Scientist: The target is a multi-ubiquitin domain-containing protein from an unclassified Nocardioides.

Target sequence: MTATATEKHTDDNDNNGNKGHPTKTFTLIINTRKTDWNKEQISYEDLVQIRFPGKVLDETEEVTIAYTRGPKENREGSLTAGRSVYVKNQMTFDVYLTIRS

Starting nanobody, numbered sequentially along the chain: QVQLQESGGGLVQAGGSLRLSCAASEHLSSSYAVGWFRQAPGKEREFVAAIFLSNGGTYYADSVKGRFTISRDNAKRTQYLQMSSLKPEDTAVYYCAAWRILRRRTSGDSGYYWGQGTQVTVSS

Predicted structure:
Amino acid sequence: MTATATEKHTDDNDNNGNKGHPTKTFTLIINTRKTDWNKEQISYEDLVQIRFPGKVLDETEEVTIAYTRGPKENREGSLTAGRSVYVKNQMTFDVYLTIRS
Amino acid sequence: QVQLQESGGGLVQAGGSLRLSCAASEHLSSSYAVGWFRQAPGKEREFVAAIFLSNGGTYYADSVKGRFTISRDNAKRTQYLQMSSLKPEDTAVYYCAAWRILRRRTSGDSGYYWGQGTQVTVSS
């Protein structure tokens, strides 16, 4: 008899039950400006807010994000809405807004 | 419908401090950012500070970094802007705001919920 219930722990609200631990501070380059970042990942939404604080995009606007010098999990590429990438020191982001007229 | 109410504005001497409060009429989900904008006479409304409700991340305009601190008491549905080292150029009507992260607005819709504004006047 080998009936085994497959179980996965799903306690995501322990999103930092150990969050009080010291986390590395990374220096990120965002459109040539240095920005301190203290999380292992950065999202599309984080970068939009850093680059365009307080902005709500309208239907004619699109933000494009490209990154380089990332860690081995994501060395370079494009970052789209709802997604995140791992960071490392000196990782470089280009965040730009395109407006249709 | 979210309603926002500011309080705490007033007249203060340069170098002084002031704390603004903004209470929301209902619970805001983690998909929101809340924050502050300000508008001086003859100028466009400008961003001051924001906090993401999803992760508590804070963001500041360059002109206020190191002098202003945004914080939030989720139980009271209230955010605060602690203003220190105030300068005459900080004089403005301060507006509390709430918006969803990356929700696109359509024509005719600003994409923000706004408070009515509270005056901050910094005398030299």

Colleague: All structures and outcomes here come from computation, not from experiment.

Scientist: What does W99T do in the binder's CDR3?

Colleague: It comes out far behind the starting design in the prediction. Trp99 rests against the target's loop residues Gly54 and Val56, and with threonine there is no reliable pose. A small side chain probably cannot cover the surface that the broad indole ring does.

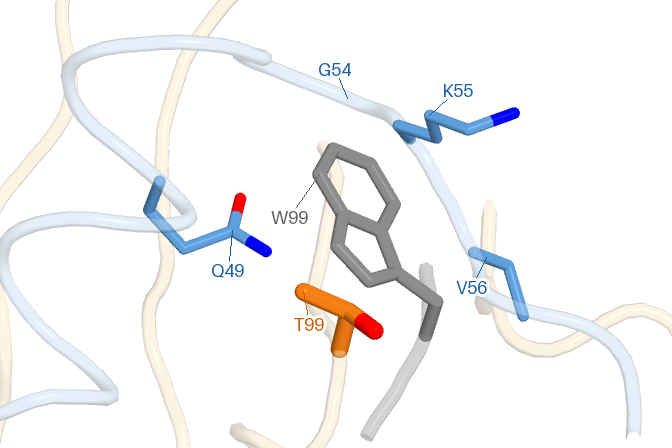
W99T beside target Gln49, Gly54, Lys55 and Val56, with the old side chain gray, the new one orange and target residues blue. Throughout, dashed lines are the polar contacts of just the one model drawn; the description keeps to bonds found in a majority of the models.

Scientist: And R105N, in the same loop?

Colleague: That is a large predicted loss. The binder's Arg105 lies against target Val56 and Asp58, forms a salt bridge with Asp58, and makes backbone-to-backbone hydrogen bonds with Leu57 and Glu59. The mutant cannot be placed with confidence, plausibly because asparagine lacks both the reach and the charge.

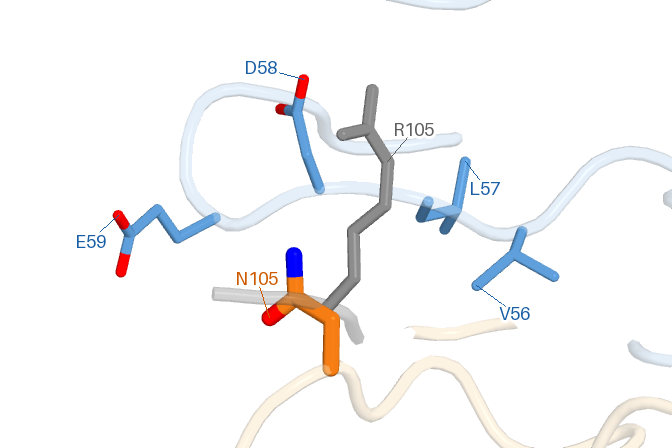
R105N with target Val56, Leu57, Asp58 and Glu59.

Scientist: How does N55S+Y112E fare?

Colleague: It ranks about level, so the starting design remains the current lead. Binder position 55 only grazes the target with either side chain. Tyr112 hydrogen-bonds to the backbone of target Gly54 and Val56, whereas Glu112 hardly reaches Val56. The pose shifts, and new contacts, including the binder's Phe52 against target Trp37 and Ile50, may offset what is lost.

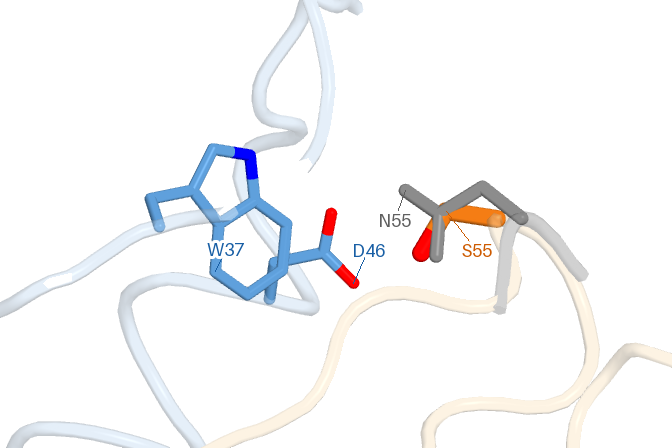
N55S near target Trp37 and Asp46.

Scientist: What about a hydrophobic side chain, with R105L?

Colleague: By the model, it is much less likely to bind, and no dependable pose emerges. Leucine could in principle pack against target Val56, but it cannot pair with the charge on Asp58. Hydrophobic bulk alone seems insufficient here.

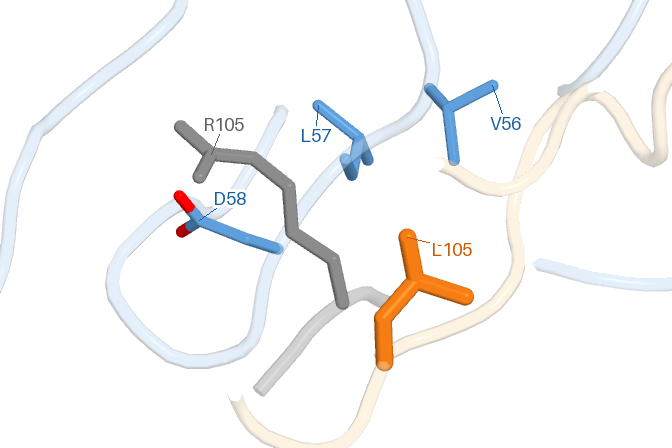
R105L beside target Val56, Leu57 and Asp58.

Scientist: What happens with G56N+Y112K?

Colleague: It ranks higher and becomes the current lead. The binder's new Asn56 brushes target Lys39, while Lys112 keeps the hydrogen bond to the target's Gly54 backbone and the packing on Val56. In a shifted pose, binder Trp99 and Ile101 engage target Gln49, while binder Tyr59 lets go of Asp46 and Gln49. A positive charge may suit this acidic neighborhood, but neither mutation can be credited alone.

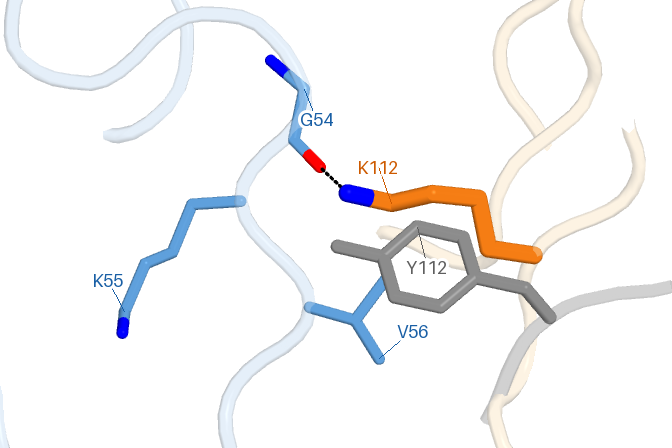
Y112K with target Gly54, Lys55 and Val56.

Scientist: What does R103H do on that background?

Colleague: It falls far behind in the prediction and has no trustworthy pose. The binder's Arg103 makes no consistent contact with the target in the current lead, so the contacts do not explain this.

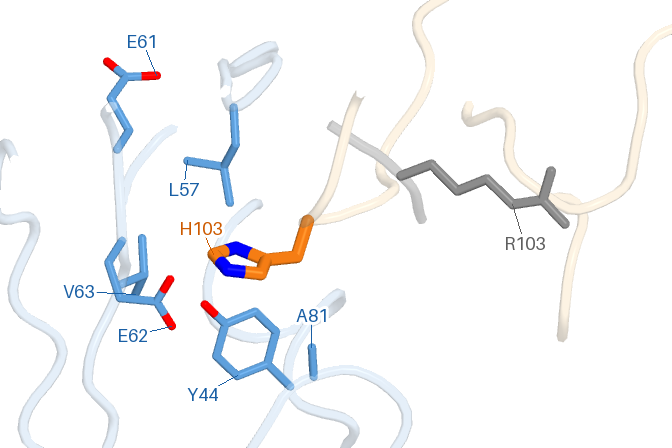
R103H with nearby target residues, including Tyr44, Leu57, Glu61 and Glu62.

Scientist: And R105S?

Colleague: It is predicted to bind far more weakly. Serine keeps none of the arginine's contacts with target Val56, Leu57 and Asp58. The binder shifts, its Trp99 loses packing on Val56, and its Arg104 loses packing on Leu57 and Asp58. That suggests Arg105 helps hold its CDR3 neighbors against this target loop.

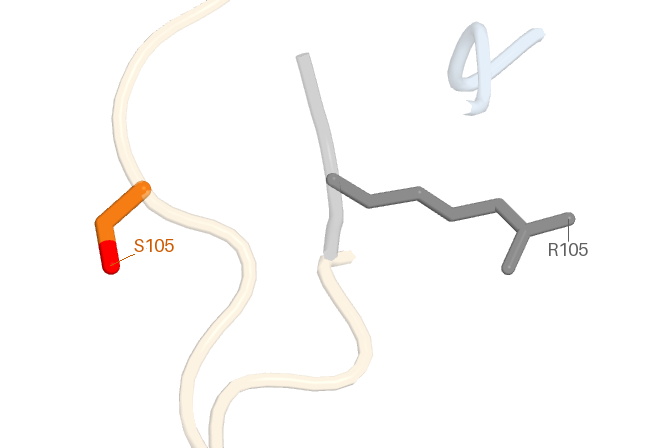
R105S, with no target residue close enough to be drawn.

Scientist: In CDR2, how does F52D+G57L do?

Colleague: It ranks lower. The binder's Phe52 packs against Asp46 and Gln49 on the target's helix, and aspartate makes no lasting contact there, perhaps being repelled by Asp46. Binder Leu57 reaches target Ala5 and Trp37 as the pose moves, but Arg104 loses its salt bridge to target Glu62. The two mutations' effects cannot be separated.

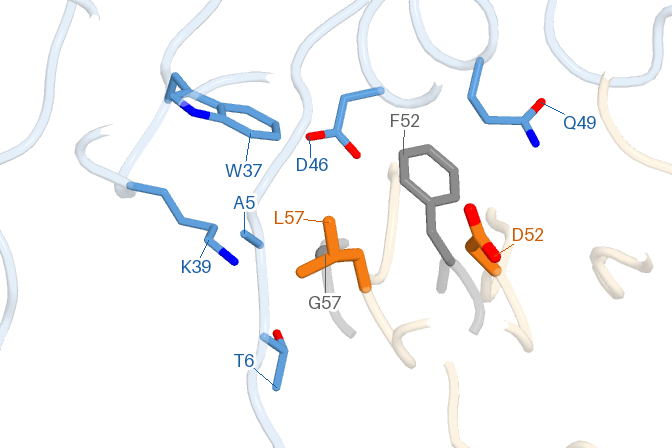
F52D+G57L among target residues including Ala5, Trp37, Asp46 and Gln49.

Scientist: What about Y59D?

Colleague: That is a predicted gain, and it joins G56N+Y112K in the current lead. The binder's Tyr59 rests on target Thr35 and Ile50; aspartate keeps Ile50 and adds a salt bridge to Arg33, on a target strand. As the pose adjusts, binder Phe52 reaches Ile50 and the Tyr60 backbone hydrogen-bonds to Arg33. These additions apparently outweigh the contacts that binder Arg104 loses and the approach of binder Lys65 to the like-charged Arg33.

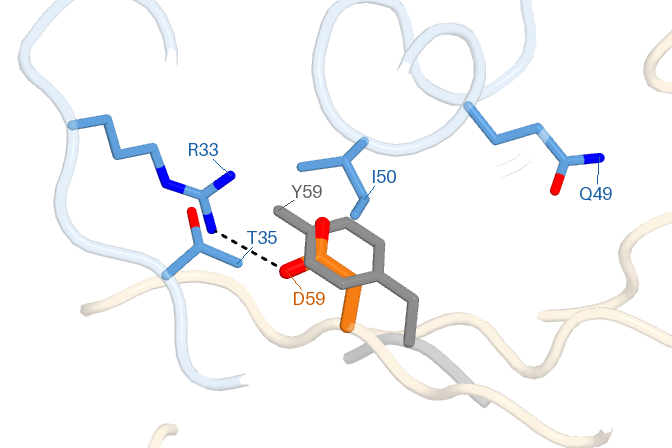
Y59D with target Arg33, Thr35, Gln49 and Ile50.

Scientist: How does S54D+N55K compare?

Colleague: It ranks far lower, with no convincing pose. The binder's Asn55 now hydrogen-bonds to target Asp46 and, through its backbone, to Lys39, while binder Ser54 skims Asp46. The mutations could put an acid beside Asp46 and a base near Lys39, and either might be responsible.

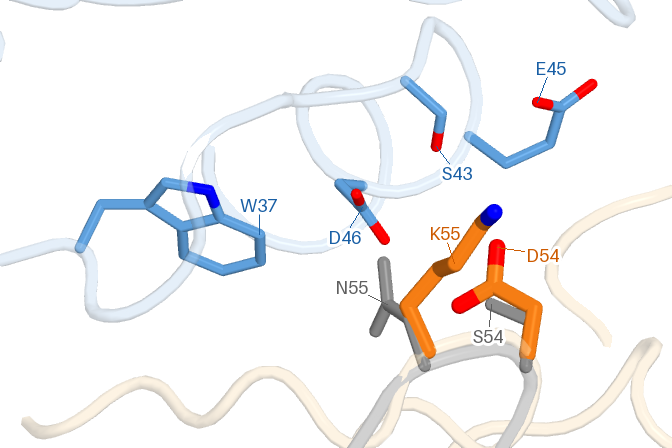
S54D+N55K near target Trp37, Ser43, Glu45 and Asp46.

Scientist: And K112V?

Colleague: The model makes it much less likely to bind and cannot settle on a placement. The binder's Lys112 lies along target Gly54 and Val56 and hydrogen-bonds to the Gly54 backbone. Valine may be too short or too branched. The bond alone is an incomplete explanation, since the earlier mutant containing Glu112 lacks it and holds level.

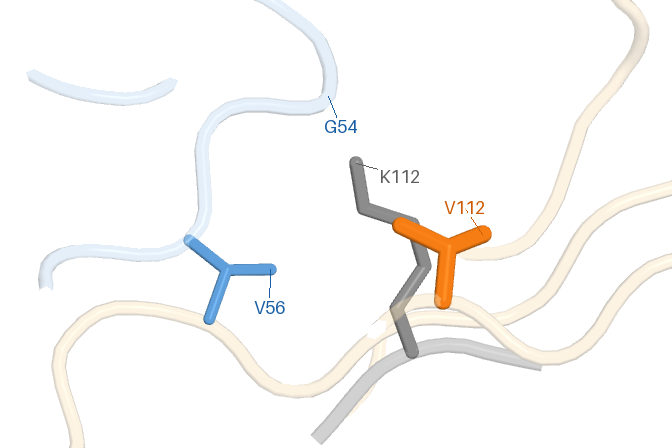
K112V beside target Gly54 and Val56.

Scientist: What does N55W do?

Colleague: It brings a large predicted loss and leaves the pose uncertain. Tryptophan is probably too bulky for the spot where the binder's Asn55 bonds to target Lys39 and Asp46. That fits the tolerance of small serine in an earlier double mutant.

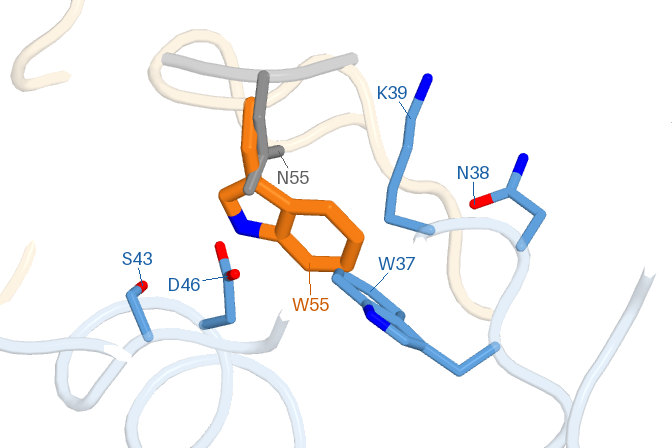
N55W among target residues including Trp37, Lys39 and Asp46.

Scientist: Where does D59V+L102N land?

Colleague: It comes out about even in the prediction, so the current lead stays. The binder's Val59 gives up the salt bridge to target Arg33 but rests against Ile50 and Pro53. Binder Leu102 packs against Glu45 on the target helix, which asparagine only brushes. Meanwhile, binder Arg104 gains contacts with target Leu57 and the backbone of Asp58 and Glu61, which may help balance the losses.

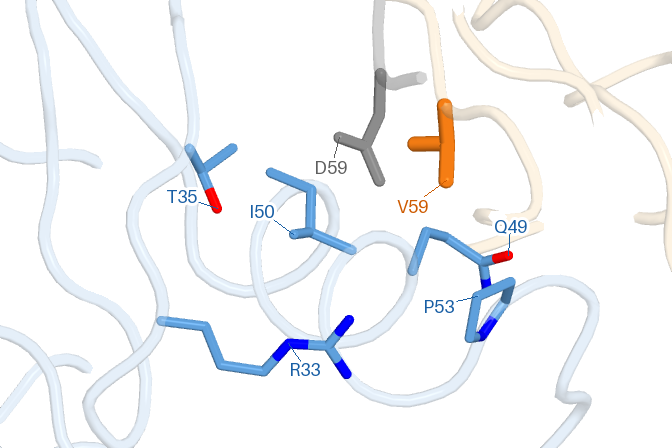
D59V with target Arg33, Thr35, Gln49, Ile50 and Pro53.

Scientist: What about F52Y?

Colleague: It comes out far behind in the prediction, without a reliable pose. The binder's Phe52 now nestles among target Trp37, Asp46, Gln49 and Ile50. Tyrosine adds only a hydroxyl, so the site may lack either room or a hydrogen-bond partner for it.

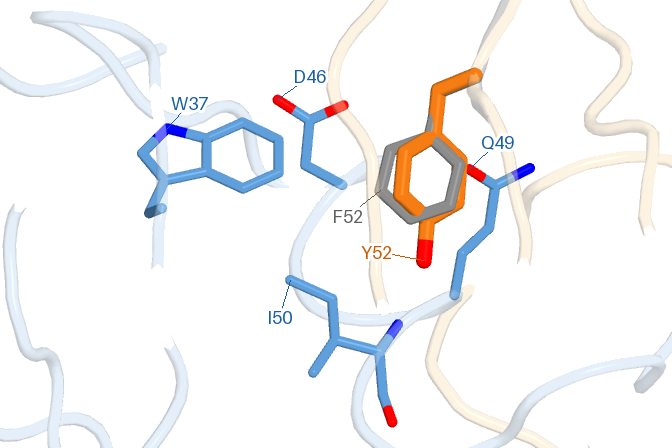
F52Y with target Trp37, Asp46, Gln49 and Ile50.

Scientist: How does D59Y+I101P fare?

Colleague: It is predicted to bind much more weakly. Restoring the binder's Tyr59 trades the salt bridge with target Arg33 for packing on Trp37. Binder Ile101 lies against Glu45 and Gln49 on the target helix, whereas proline only grazes Gln49 and may distort CDR3. The pose shifts, and binder Phe52 loses much of its packing. Either mutation could contribute.

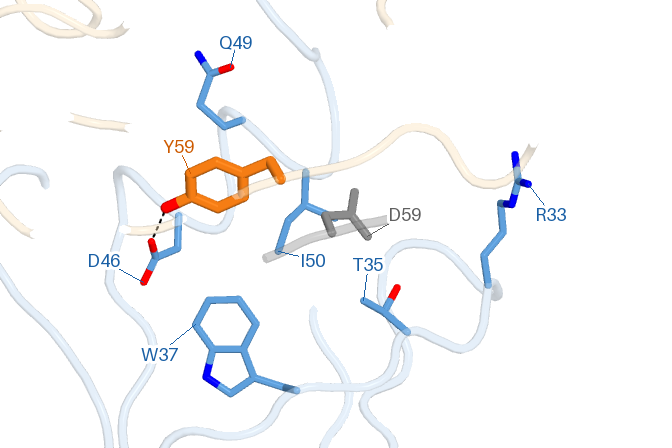
D59Y among target residues including Arg33, Thr35, Trp37 and Ile50.

Scientist: And D59M+W99V?

Colleague: This mutant ranks far lower and cannot be placed with confidence. Methionine cannot form the salt bridge to target Arg33, and valine removes the ring that covers target Gly54. This pair alone does not show which matters more.

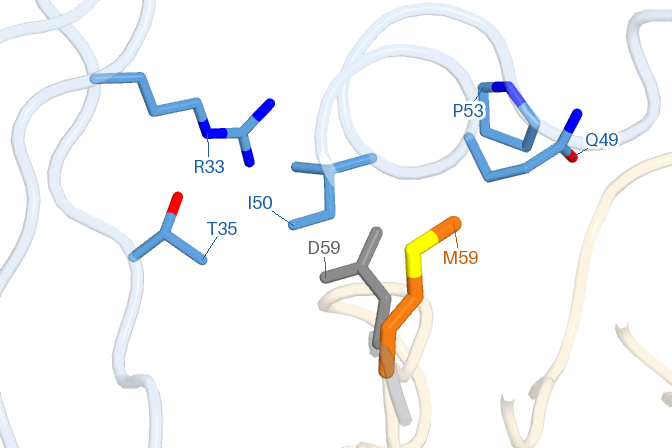
D59M near target Arg33, Thr35, Gln49, Ile50 and Pro53.

Scientist: What happens with D59W+I101E?

Colleague: The predicted loss is large, and no clear pose emerges. Tryptophan removes the charge that pairs with target Arg33, while glutamate puts an acid where binder Ile101 packs against target Glu45. Crowding and repulsion are both plausible.

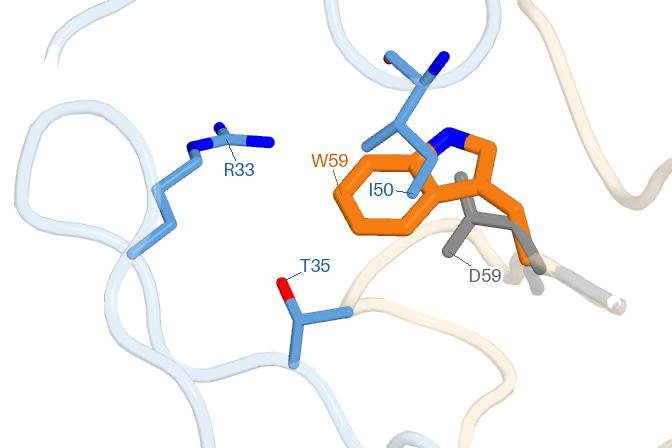
D59W beside target Arg33, Thr35 and Ile50.

Scientist: What does W99V do by itself?

Colleague: It is far less likely to bind, by the model, again with no dependable pose. Losing the ring over target Gly54 is therefore enough even with binder Asp59 intact. Threonine and valine fare alike, which suggests that this position needs size and a flat face.

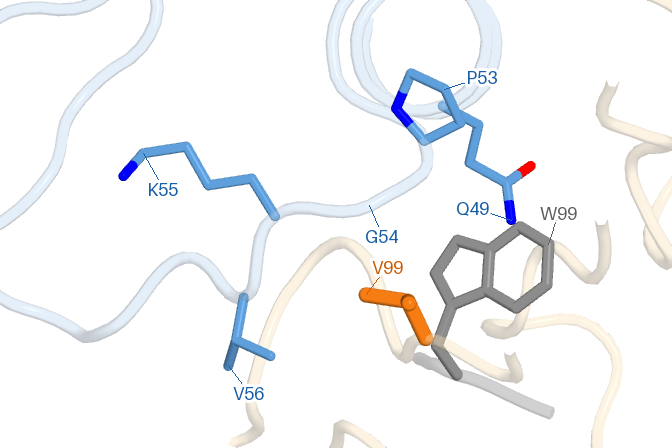
W99V with target Gln49, Pro53, Gly54, Lys55 and Val56.

Scientist: And R103H on the current lead?

Colleague: It comes out ahead in the prediction and is kept. On this background, the binder's Arg103 contacts target Leu57, Asp58 and the Glu61 backbone, but sits near the target's like-charged Arg100. Histidine makes no steady contact, and binder Arg104 takes over Leu57 and Asp58, though Ile101 loses its packing on target Glu45. Relief of repulsion and of competition between neighboring arginines may explain the gain. The same mutation ranks far lower before Y59D, so its effect depends on context.

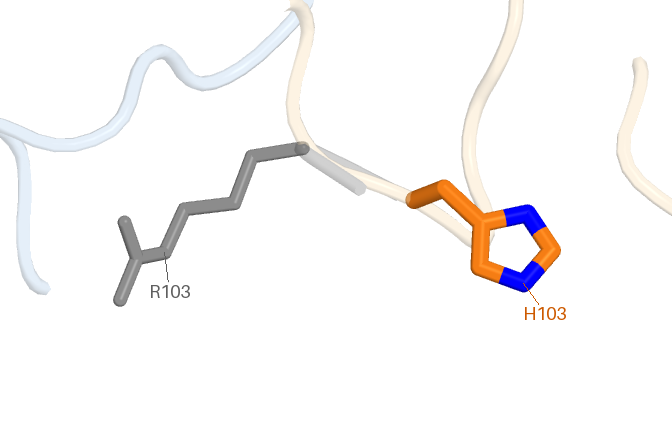
R103H, with no target residue near enough to be shown.

Scientist: Which design is best overall?

Colleague: The one carrying G56N+Y59D+R103H+Y112K, which ranks far above the start and has a confidently predicted interface.

Final sequence: QVQLQESGGGLVQAGGSLRLSCAASEHLSSSYAVGWFRQAPGKEREFVAAIFLSNNGTDYADSVKGRFTISRDNAKRTQYLQMSSLKPEDTAVYYCAAWRILHRRTSGDSGKYWGQGTQVTVSS

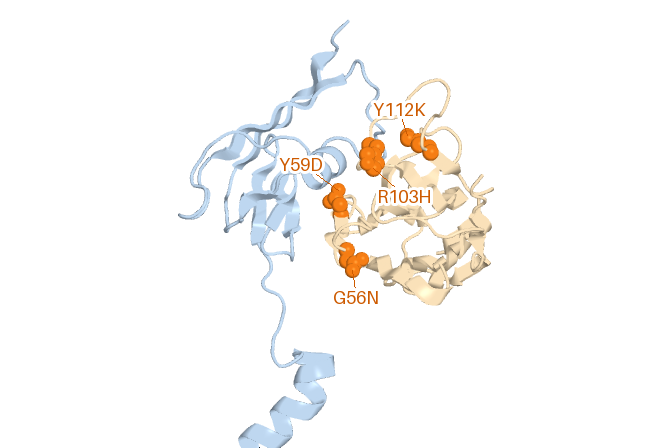
The whole final complex, with the target pale blue, the binder pale orange and side chains that differ from the start as orange spheres.

Scientist: So what does this target want from a binder?

Colleague: The predictions favor long, basic side chains along the target stretch from Gly54 to Glu62. Binder Arg105 pairs with Asp58, Arg104 pairs with Glu62, and Lys112 bonds to the Gly54 backbone. They also favor two aromatic rings on the binder: Trp99 across target Gln49, Gly54 and Val56, and Phe52 between target Trp37 and the helix, against which binder Ile101 and Leu102 also pack. A compact, polar Asn55 suits target Asp46, and binder Asp59 and Asp62 complement target Arg33, although valine at 59 holds level in one double mutant.

The predictions argue against shrinking binder positions 99 or 105, adding polarity at 52, adding bulk at 55, or placing valine at 112. They favor histidine over arginine at 103 only once Asp59 is present, so a mutation is worth reassessing after the pose moves.